Engineer: This site mixes positively charged side chains with exposed aromatic rings and loop backbone, so a binder has to meet both polar and greasy surface. The target is a phage-related N-acetylmuramoyl-L-alanine amidase from Rhodospirillales.

Its sequence is: MTDPFPILSMPGQNVPFAVPKRPVHVVFIHCSASDQAAHDDAAVIDQWHRRRGWRGIGYHVFIRGDGTIQRGRPLEDVPAAQAGHNSGSIALCLHGFHQFSPVQFDSLRRLADAMDAAYAAQGKRLRWRGHREVAAKLCPNFDYRVVLGLDAGGFRRPAVPALS

The starting 76-residue minibinder is: VPLTPEEKEAFRLVDEIDTILNKGVKRGGLTRRDIRRVRRILRRLMREFPNNREIMVDVREAAGDHEFVLREQRAQ

Folding the sequences together gives this model.
Amino acid sequence: MTDPFPILSMPGQNVPFAVPKRPVHVVFIHCSASDQAAHDDAAVIDQWHRRRGWRGIGYHVFIRGDGTIQRGRPLEDVPAAQAGHNSGSIALCLHGFHQFSPVQFDSLRRLADAMDAAYAAQGKRLRWRGHREVAAKLCPNFDYRVVLGLDAGGFRRPAVPALS
Amino acid sequence: VPLTPEEKEAFRLVDEIDTILNKGVKRGGLTRRDIRRVRRILRRLMREFPNNREIMVDVREAAGDHEFVLREQRAQ
């Protein structure tokens, strides 16, 4: 069986990321709204979106329960993820609703590090937001501000050295 | 595979809940009429599609979104 959405990174590995040509200023964090293992695959999300009449998966990246990072929608395409807020954004999705794993959060941080570094090389910063900031939803239903170390504006703070 | 007419209606009803919740938040709260309509839709979908995994993912999410909006409304 061929995975129709290639793995970008296994847990603990470097995350490849190239800045798309279109302008991006914000990243939106989503969840799949399912804790079922059968739904833990970008291919399943793609099938669900296509059955709804959409052009496939709306998220650019899908983080599986085991921390595997899959590519979704091409980064050059605007996502179909947060109504009224798709332009200028990248959309990331973690599998889960009430159950998320520490390894998923590690993968999210590694991906965010790679994305922030790529944009910083161009003199730019990304704002990080949850879907619930722009819609009446629980999504992503985990504390992404804490996981990503966001300040009040949604920007990732530099790592703070451990105090002894 | 195309959606059946029953599945299309179910997803339309889920979209109606989303619309009610978003309009209510923008307006400053859900009315009693809003709450009754959302609950009626959820009960109908749970009764009619209890074993449809795709629909029930959306139904469970919508129920959670509804409870979240109500809790935020009461905390004001």

Analyst: Every structure and binding outcome here is computed, not measured. The binder's first and third helices span a helical target patch around W48, R51 and R52 and target loops that include A33 and A136 to L138. The starting design is the current lead.

Engineer: Does D to L at position 15, with E to I at position 61, give tighter binding?

Analyst: No, predicted binding is far weaker. Binder D15 in helix 1 forms a salt bridge with target R52, and binder E61 in helix 3 with target K137. Hydrocarbon side chains cannot pair with those charges, but the variant has no reliable modelled placement, and neither mutation can be singled out.

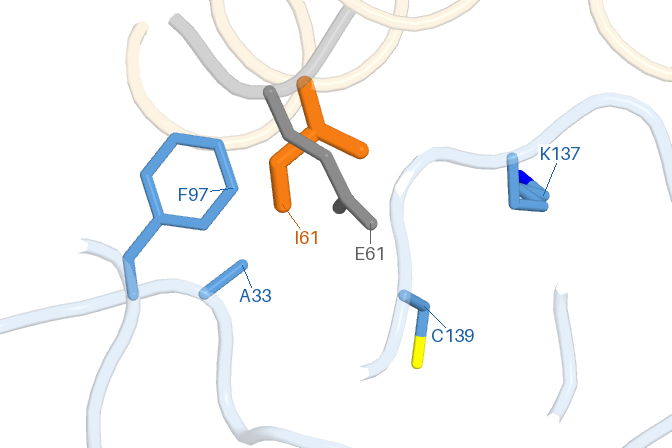
E to I at position 61, with the old side chain gray, the new one orange, and target A33, F97 and K137 blue. Each close-up shows one of several predicted models, with close polar atoms joined by dashes; the discussion ignores those that don't recur across predictions.

Engineer: Is the hold reduced by D to Y at position 18, N to F at position 22 and E to Y at position 61?

Analyst: Yes, the predicted hold is greatly reduced. In the current lead, D18 grazes target K137, N22 hydrogen-bonds to the backbone of target A136, and E61 pairs with target K137. Rings may crowd this polar region, though the new complex is too uncertain to show it.

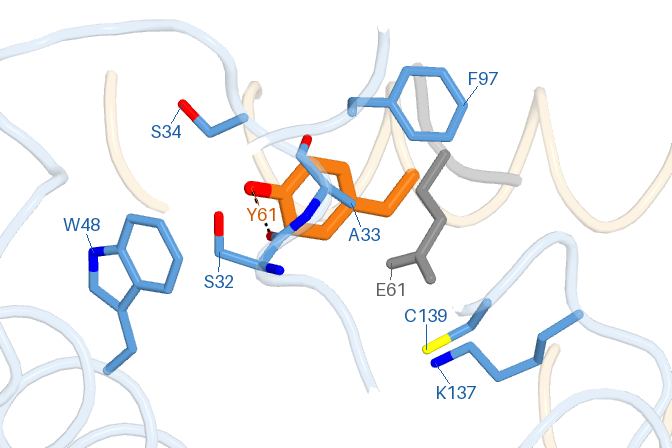
E to Y at position 61, near target A33, W48, F97 and K137.

Engineer: Do E to H at position 7, D to E at position 58 and F to Y at position 68 strengthen or weaken the complex?

Analyst: Neither, by prediction, so the current lead stays. Binder H7 loses the salt bridge to target R51, while binder E58 preserves the one to target R52. The ring at position 68 still lies against target K137 and L138 but leaves R132. The bridge from position 7 looks dispensable.

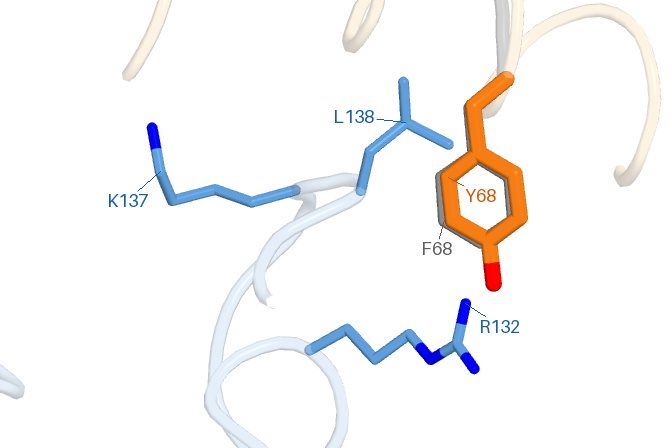
F to Y at position 68, beside target R132, K137 and L138.

Engineer: Rate D to E at position 18 with V to F at position 57.

Analyst: Most likely very harmful to predicted binding. Binder D18 only skims target K137, whereas binder V57 nestles against target S34 and W48. Phenylalanine may be too large for that space, but this is an inference from paired mutations that yield no dependable complex.

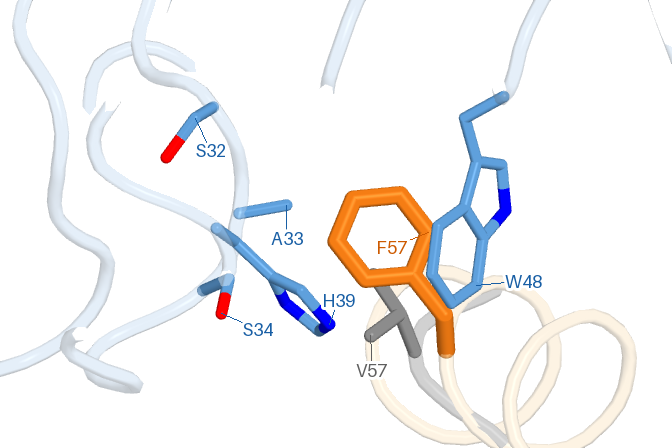
V to F at position 57, among target A33, S34, H39 and W48.

Engineer: Does E to I at position 54 alone bind more tightly than the current lead?

Analyst: No, modelled binding is weaker. Binder E54 in helix 3 rests on target W48 and forms a salt bridge with target R51. Isoleucine keeps only the tryptophan contact, suggesting that glutamate's polar tip adds something its carbon stem cannot.

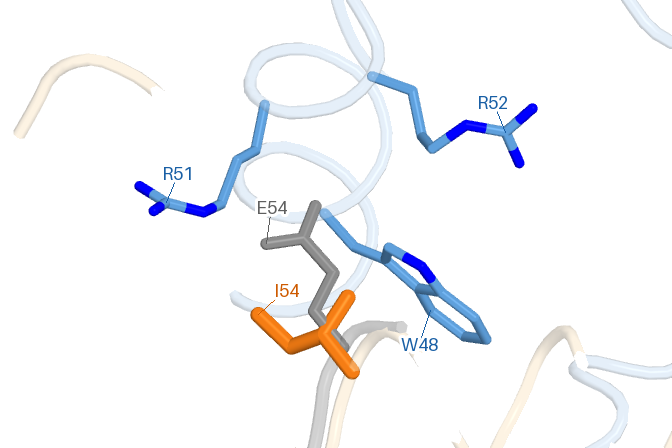
E to I at position 54, with target W48, R51 and R52.

Engineer: Does V to D at position 1, with F to Y at position 11, loosen the hold?

Analyst: No, the predicted hold becomes firmer, and this becomes the current lead. Binder position 1 keeps its backbone hydrogen bond to target R51, and position 11 stays against target R52. Elsewhere, binder R53 gains a hydrogen bond to target Q36, binder V57 reaches target A33, and binder E54 trades its bridge to target R51 for a hydrogen bond to target H39. An acid near arginines may help, but the mutated residues' own contacts do not explain the gain.

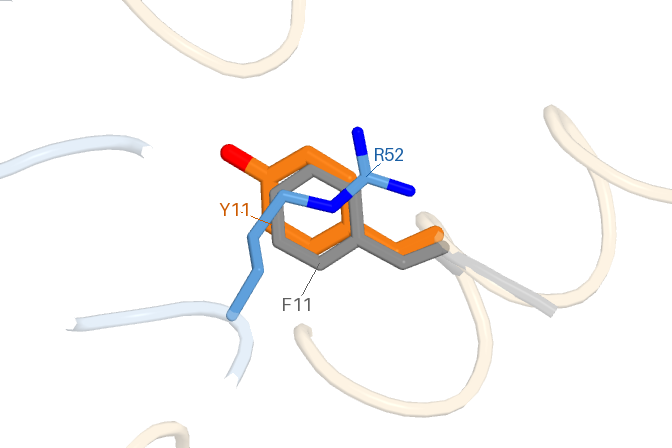
F to Y at position 11, beside target R52.

Engineer: Do E to W at position 54 and F to D at position 68 strengthen or weaken the complex?

Analyst: They are predicted to weaken it. Binder W54 touches target H39, V44 and W48 but gives up the hydrogen bond to H39. Binder D68 keeps target L138 and loses R132 and K137. Either the lost polar bond or the reduced cover of the loop could be responsible.

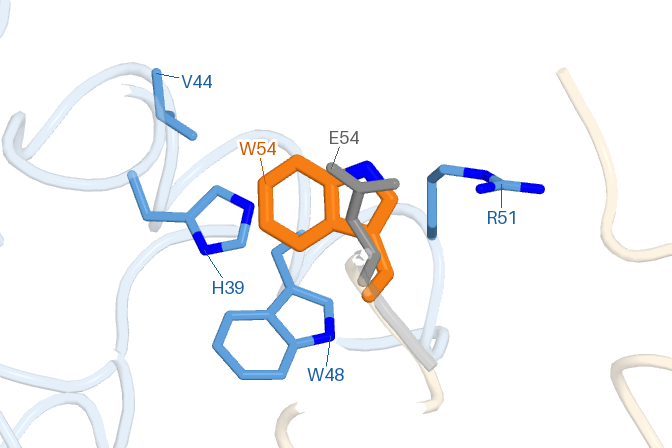
E to W at position 54, among target H39, V44, W48 and R51.

Engineer: How do you rate R to D at position 53?

Analyst: Most likely beneficial to computed binding, and it is carried forward. Binder R53 hydrogen-bonds to target Q36, while D53 sits against target H39 and hydrogen-bonds to it. Binder E54 switches from that histidine back to its salt bridge with target R51. The short acid seems to satisfy the histidine and free its neighbour for the arginine.

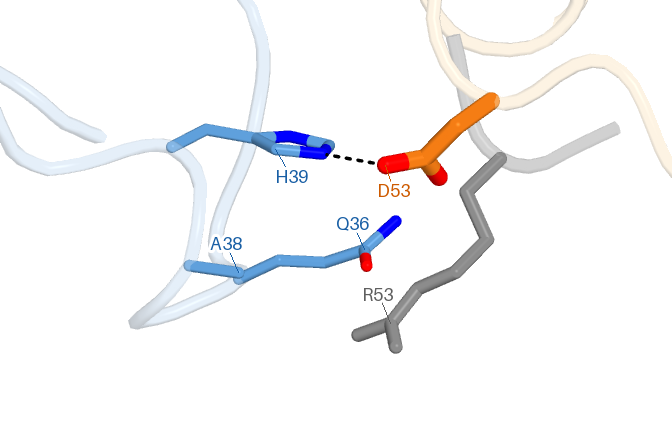
R to D at position 53, near target Q36, A38 and H39.

Engineer: Is binding tighter with E to D at position 54 and D to G at position 58?

Analyst: No, it is expected to be weaker. Binder D54 touches and hydrogen-bonds to target W48 but no longer bridges to R51, plausibly because it is too short. Binder G58 loses the bridge to target R52, and glycine can also destabilize a helix. The trial does not separate these effects.

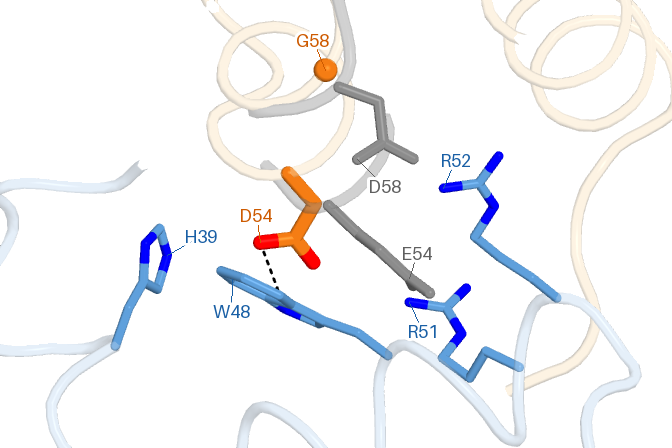
E to D at position 54 and D to G at position 58, with target H39, W48, R51 and R52.

Engineer: Do V to K at position 25, D to R at position 53 and D to E at position 65 reduce the hold?

Analyst: Yes, the predicted hold drops sharply, with no trustworthy binding geometry. In the current lead, V25 touches target A136, D53 bonds to target H39, and D65 engages both target K137 and the backbone of target L138. The reversal at position 53 undoes a gain, and a longer acid at position 65 may misalign the loop contacts.

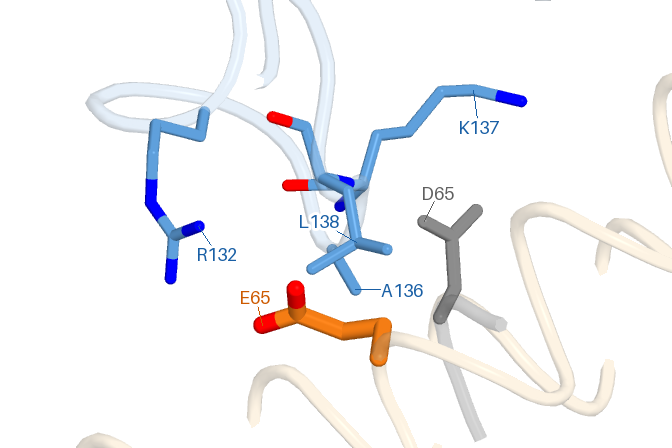
D to E at position 65, near target A136, K137 and L138.

Engineer: Do E to Q at position 7 and E to R at position 61 make the complex stronger or weaker?

Analyst: Neither, as modelled, so they are not kept. Binder Q7 merely brushes target R51. Binder R61 retains target A33, loses F97 and puts a positive charge near K137, while binder V57 slips off target A33. However, binder D18 now bridges to target K137, which may partly compensate.

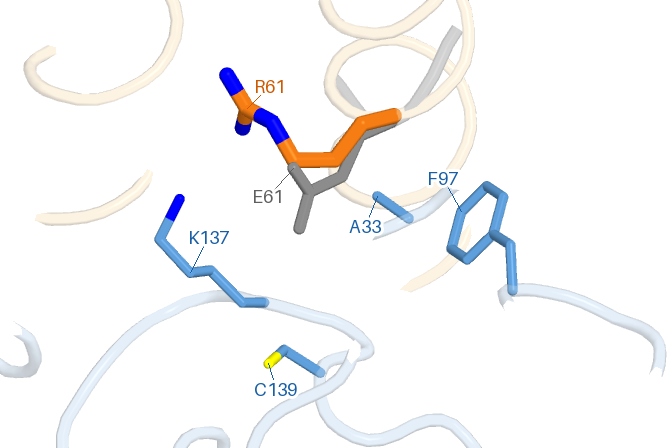
E to R at position 61, among target A33, F97, K137 and C139.

Engineer: Rate Y to F at position 11, D to P at position 58 and F to K at position 68.

Analyst: Most likely beneficial to predicted binding, and the set enters the current lead. Binder F11 still lies on target R52, while binder P58 gives up the salt bridge to it. Binder K68 contacts target K137 and L138, where the outgoing phenylalanine reaches only L138. Lysine's long stem may help, but no mutation is isolated, and the contacts do not explain why proline is tolerated in this helix.

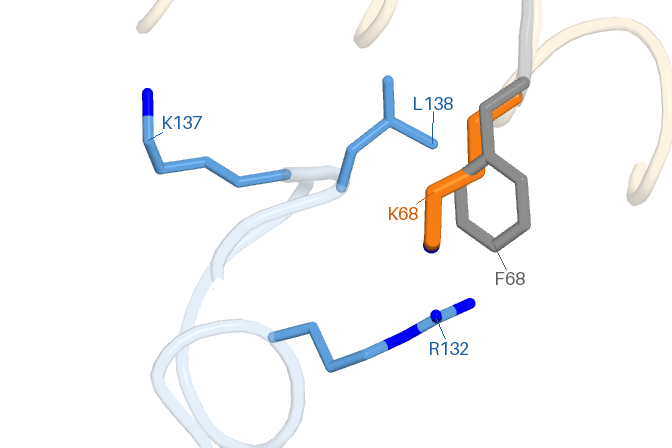
F to K at position 68, beside target R132, K137 and L138.

Engineer: Does R to I at position 60, with G to F at position 64, tighten binding?

Analyst: No, computed binding is essentially unchanged, and the current lead stays. Binder position 60 remains marginal. Binder F64 spreads over target F97, H98 and L138, whereas glycine hardly reaches L138. Added contact need not bring a predicted benefit.

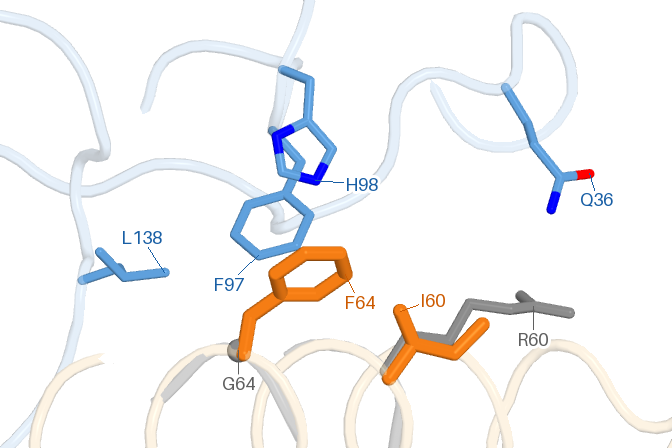
G to F at position 64 and R to I at position 60, with target Q36, F97, H98 and L138.

Engineer: Does E to F at position 61 alone reduce the hold?

Analyst: Yes, the modelled hold is reduced. The ring keeps target A33 and F97 and adds C31 and C139, but cannot pair with K137. Binder D18 takes up that pairing, just as with arginine at position 61. Since the arginine variant holds level, the trouble may be a rigid, greasy group where a flexible polar one fits.

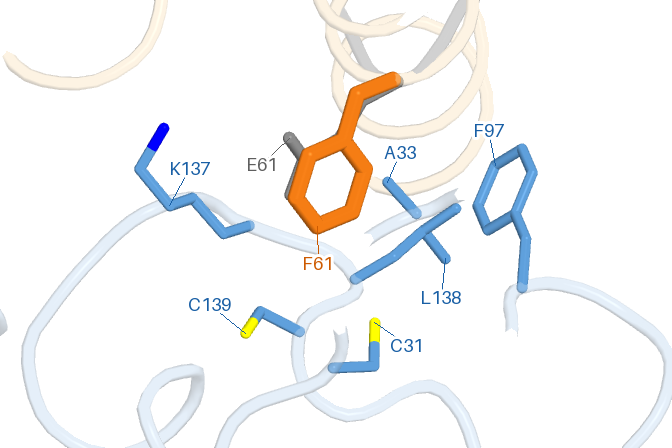
E to F at position 61, among target C31, A33, F97, K137 and C139.

Engineer: Do E to R at position 61, D to I at position 65 and R to A at position 71 strengthen or weaken the complex?

Analyst: They weaken it greatly in the prediction. Binder I65 still touches target K137 and L138 but loses the salt bridge and backbone hydrogen bond. Binder R61 brings like charge near target K137, and binder K68 loses contact with that lysine. Binder A71 sheds only a faint touch on target L138. With R61 tolerated earlier, suspicion falls on position 65, or on removing both acids together.

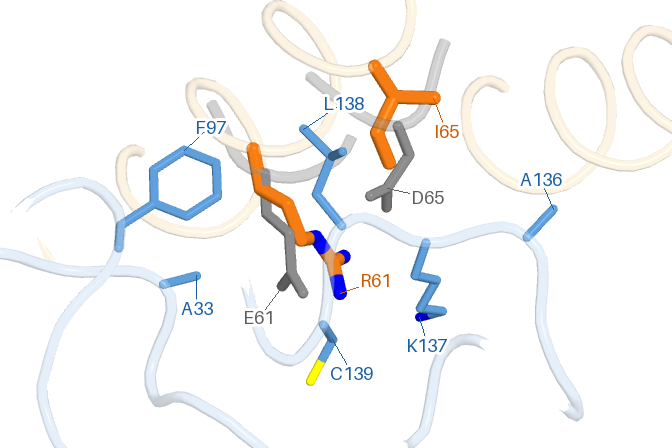
E to R at position 61 and D to I at position 65, near target A33, F97, K137 and L138.

Engineer: Rate F to Q at position 11 combined with E to F at position 61.

Analyst: Most likely very harmful to predicted binding. Binder F61 and D18 behave as they do with the mutation at position 61 alone, and binder Q11 still touches target R52. The larger loss suggests that a ring at position 11 matters, perhaps by offering a flat face to the arginine.

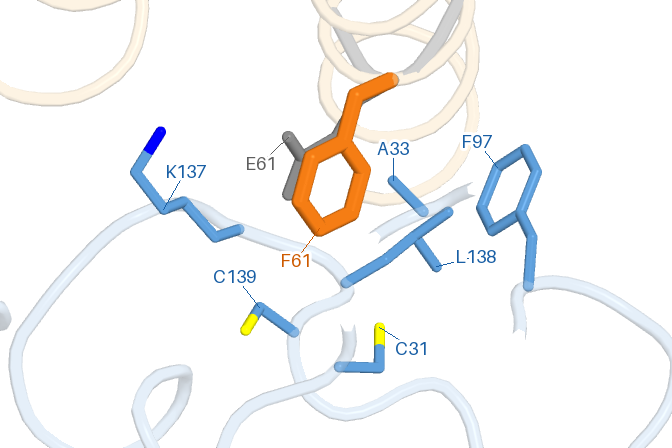
E to F at position 61, with target C31, A33, F97, K137 and C139.

Engineer: Does R to I at position 60 by itself give tighter binding?

Analyst: No, expected binding is about the same, so it is not kept. Binder R60 skims target Q36 and F97, and isoleucine skims only F97. The position seems too peripheral for this swap to matter.

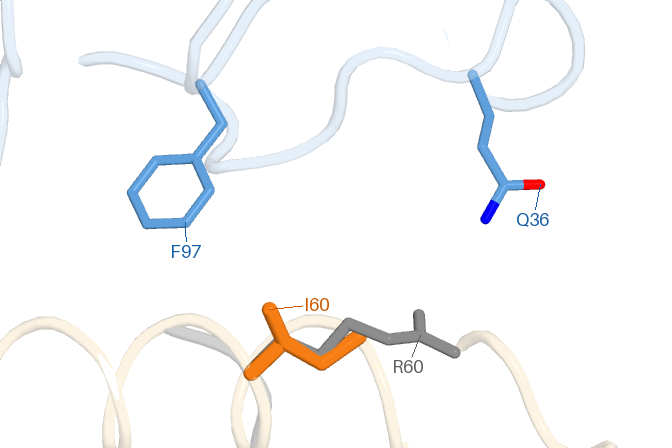
R to I at position 60, near target Q36 and F97.

Engineer: Is the hold reduced by N to S at position 22, D to N at position 53 and K to W at position 68?

Analyst: Yes, the predicted hold is reduced. Binder S22 loses the hydrogen bond to the backbone of target A136. Binder N53 stays against target H39 but redirects its hydrogen bond to Q36. Binder W68 covers target R132 and A136 to L138, yet that broader contact apparently fails to offset the altered polar bonds.

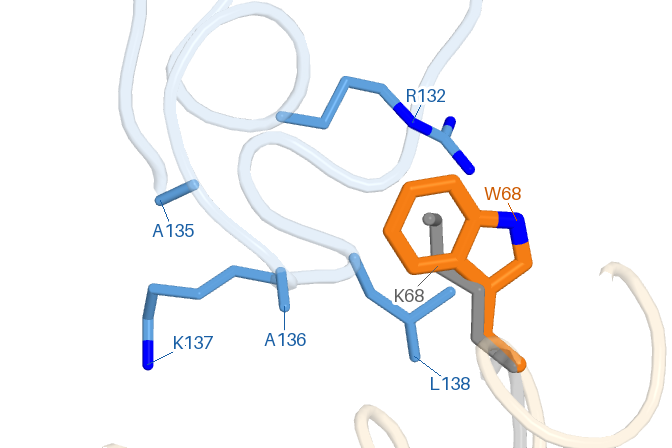
K to W at position 68, beside target R132, A136, K137 and L138.

Engineer: Which design ranks best overall?

Analyst: The current lead, with this sequence: DPLTPEEKEAFRLVDEIDTILNKGVKRGGLTRRDIRRVRRILRRLMREFPNNDEIMVPVREAAGDHEKVLREQRAQ

It carries V to D at position 1, R to D at position 53, D to P at position 58 and F to K at position 68. Its predicted binding is far better than the start's, and its interface is modelled with confidence.

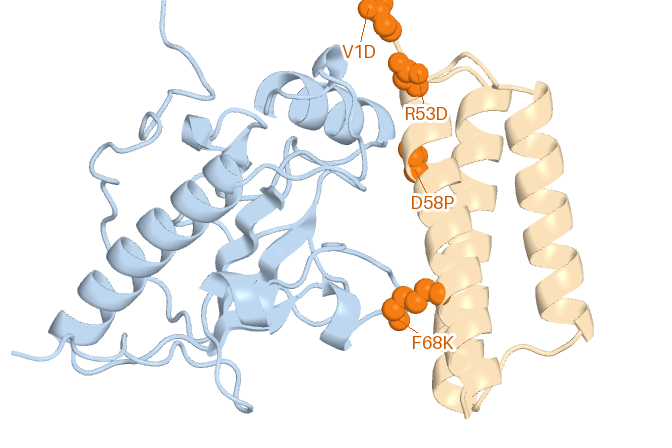
The whole final complex, with the target pale blue, the binder pale orange and side chains that differ from the start as orange spheres.

Engineer: What does this target want from a binder?

Analyst: The predictions favor well-placed acids on binder helix 3: D53 for target H39, the longer E54 for target W48 and R51, and D65 for target K137 and the L138 backbone. Binder position 61 suits a flexible polar side chain such as glutamate, and compact V57 fits against target A33, S34 and W48. On helix 1, they favor a ring at position 11 and retaining D15, both facing target R52, with N22 for the backbone of target A136. Binder K68 is a workable partner for the same loop. The evidence for positions 15, 22, 57, 65 and 68 comes only from combined mutations.

They disfavor replacing the acids at binder positions 54, 61 and 65 with hydrophobic residues, and extra aromatic contact on helix 3 shows no predicted benefit. The salt bridges from binder positions 7 and 58 appear expendable.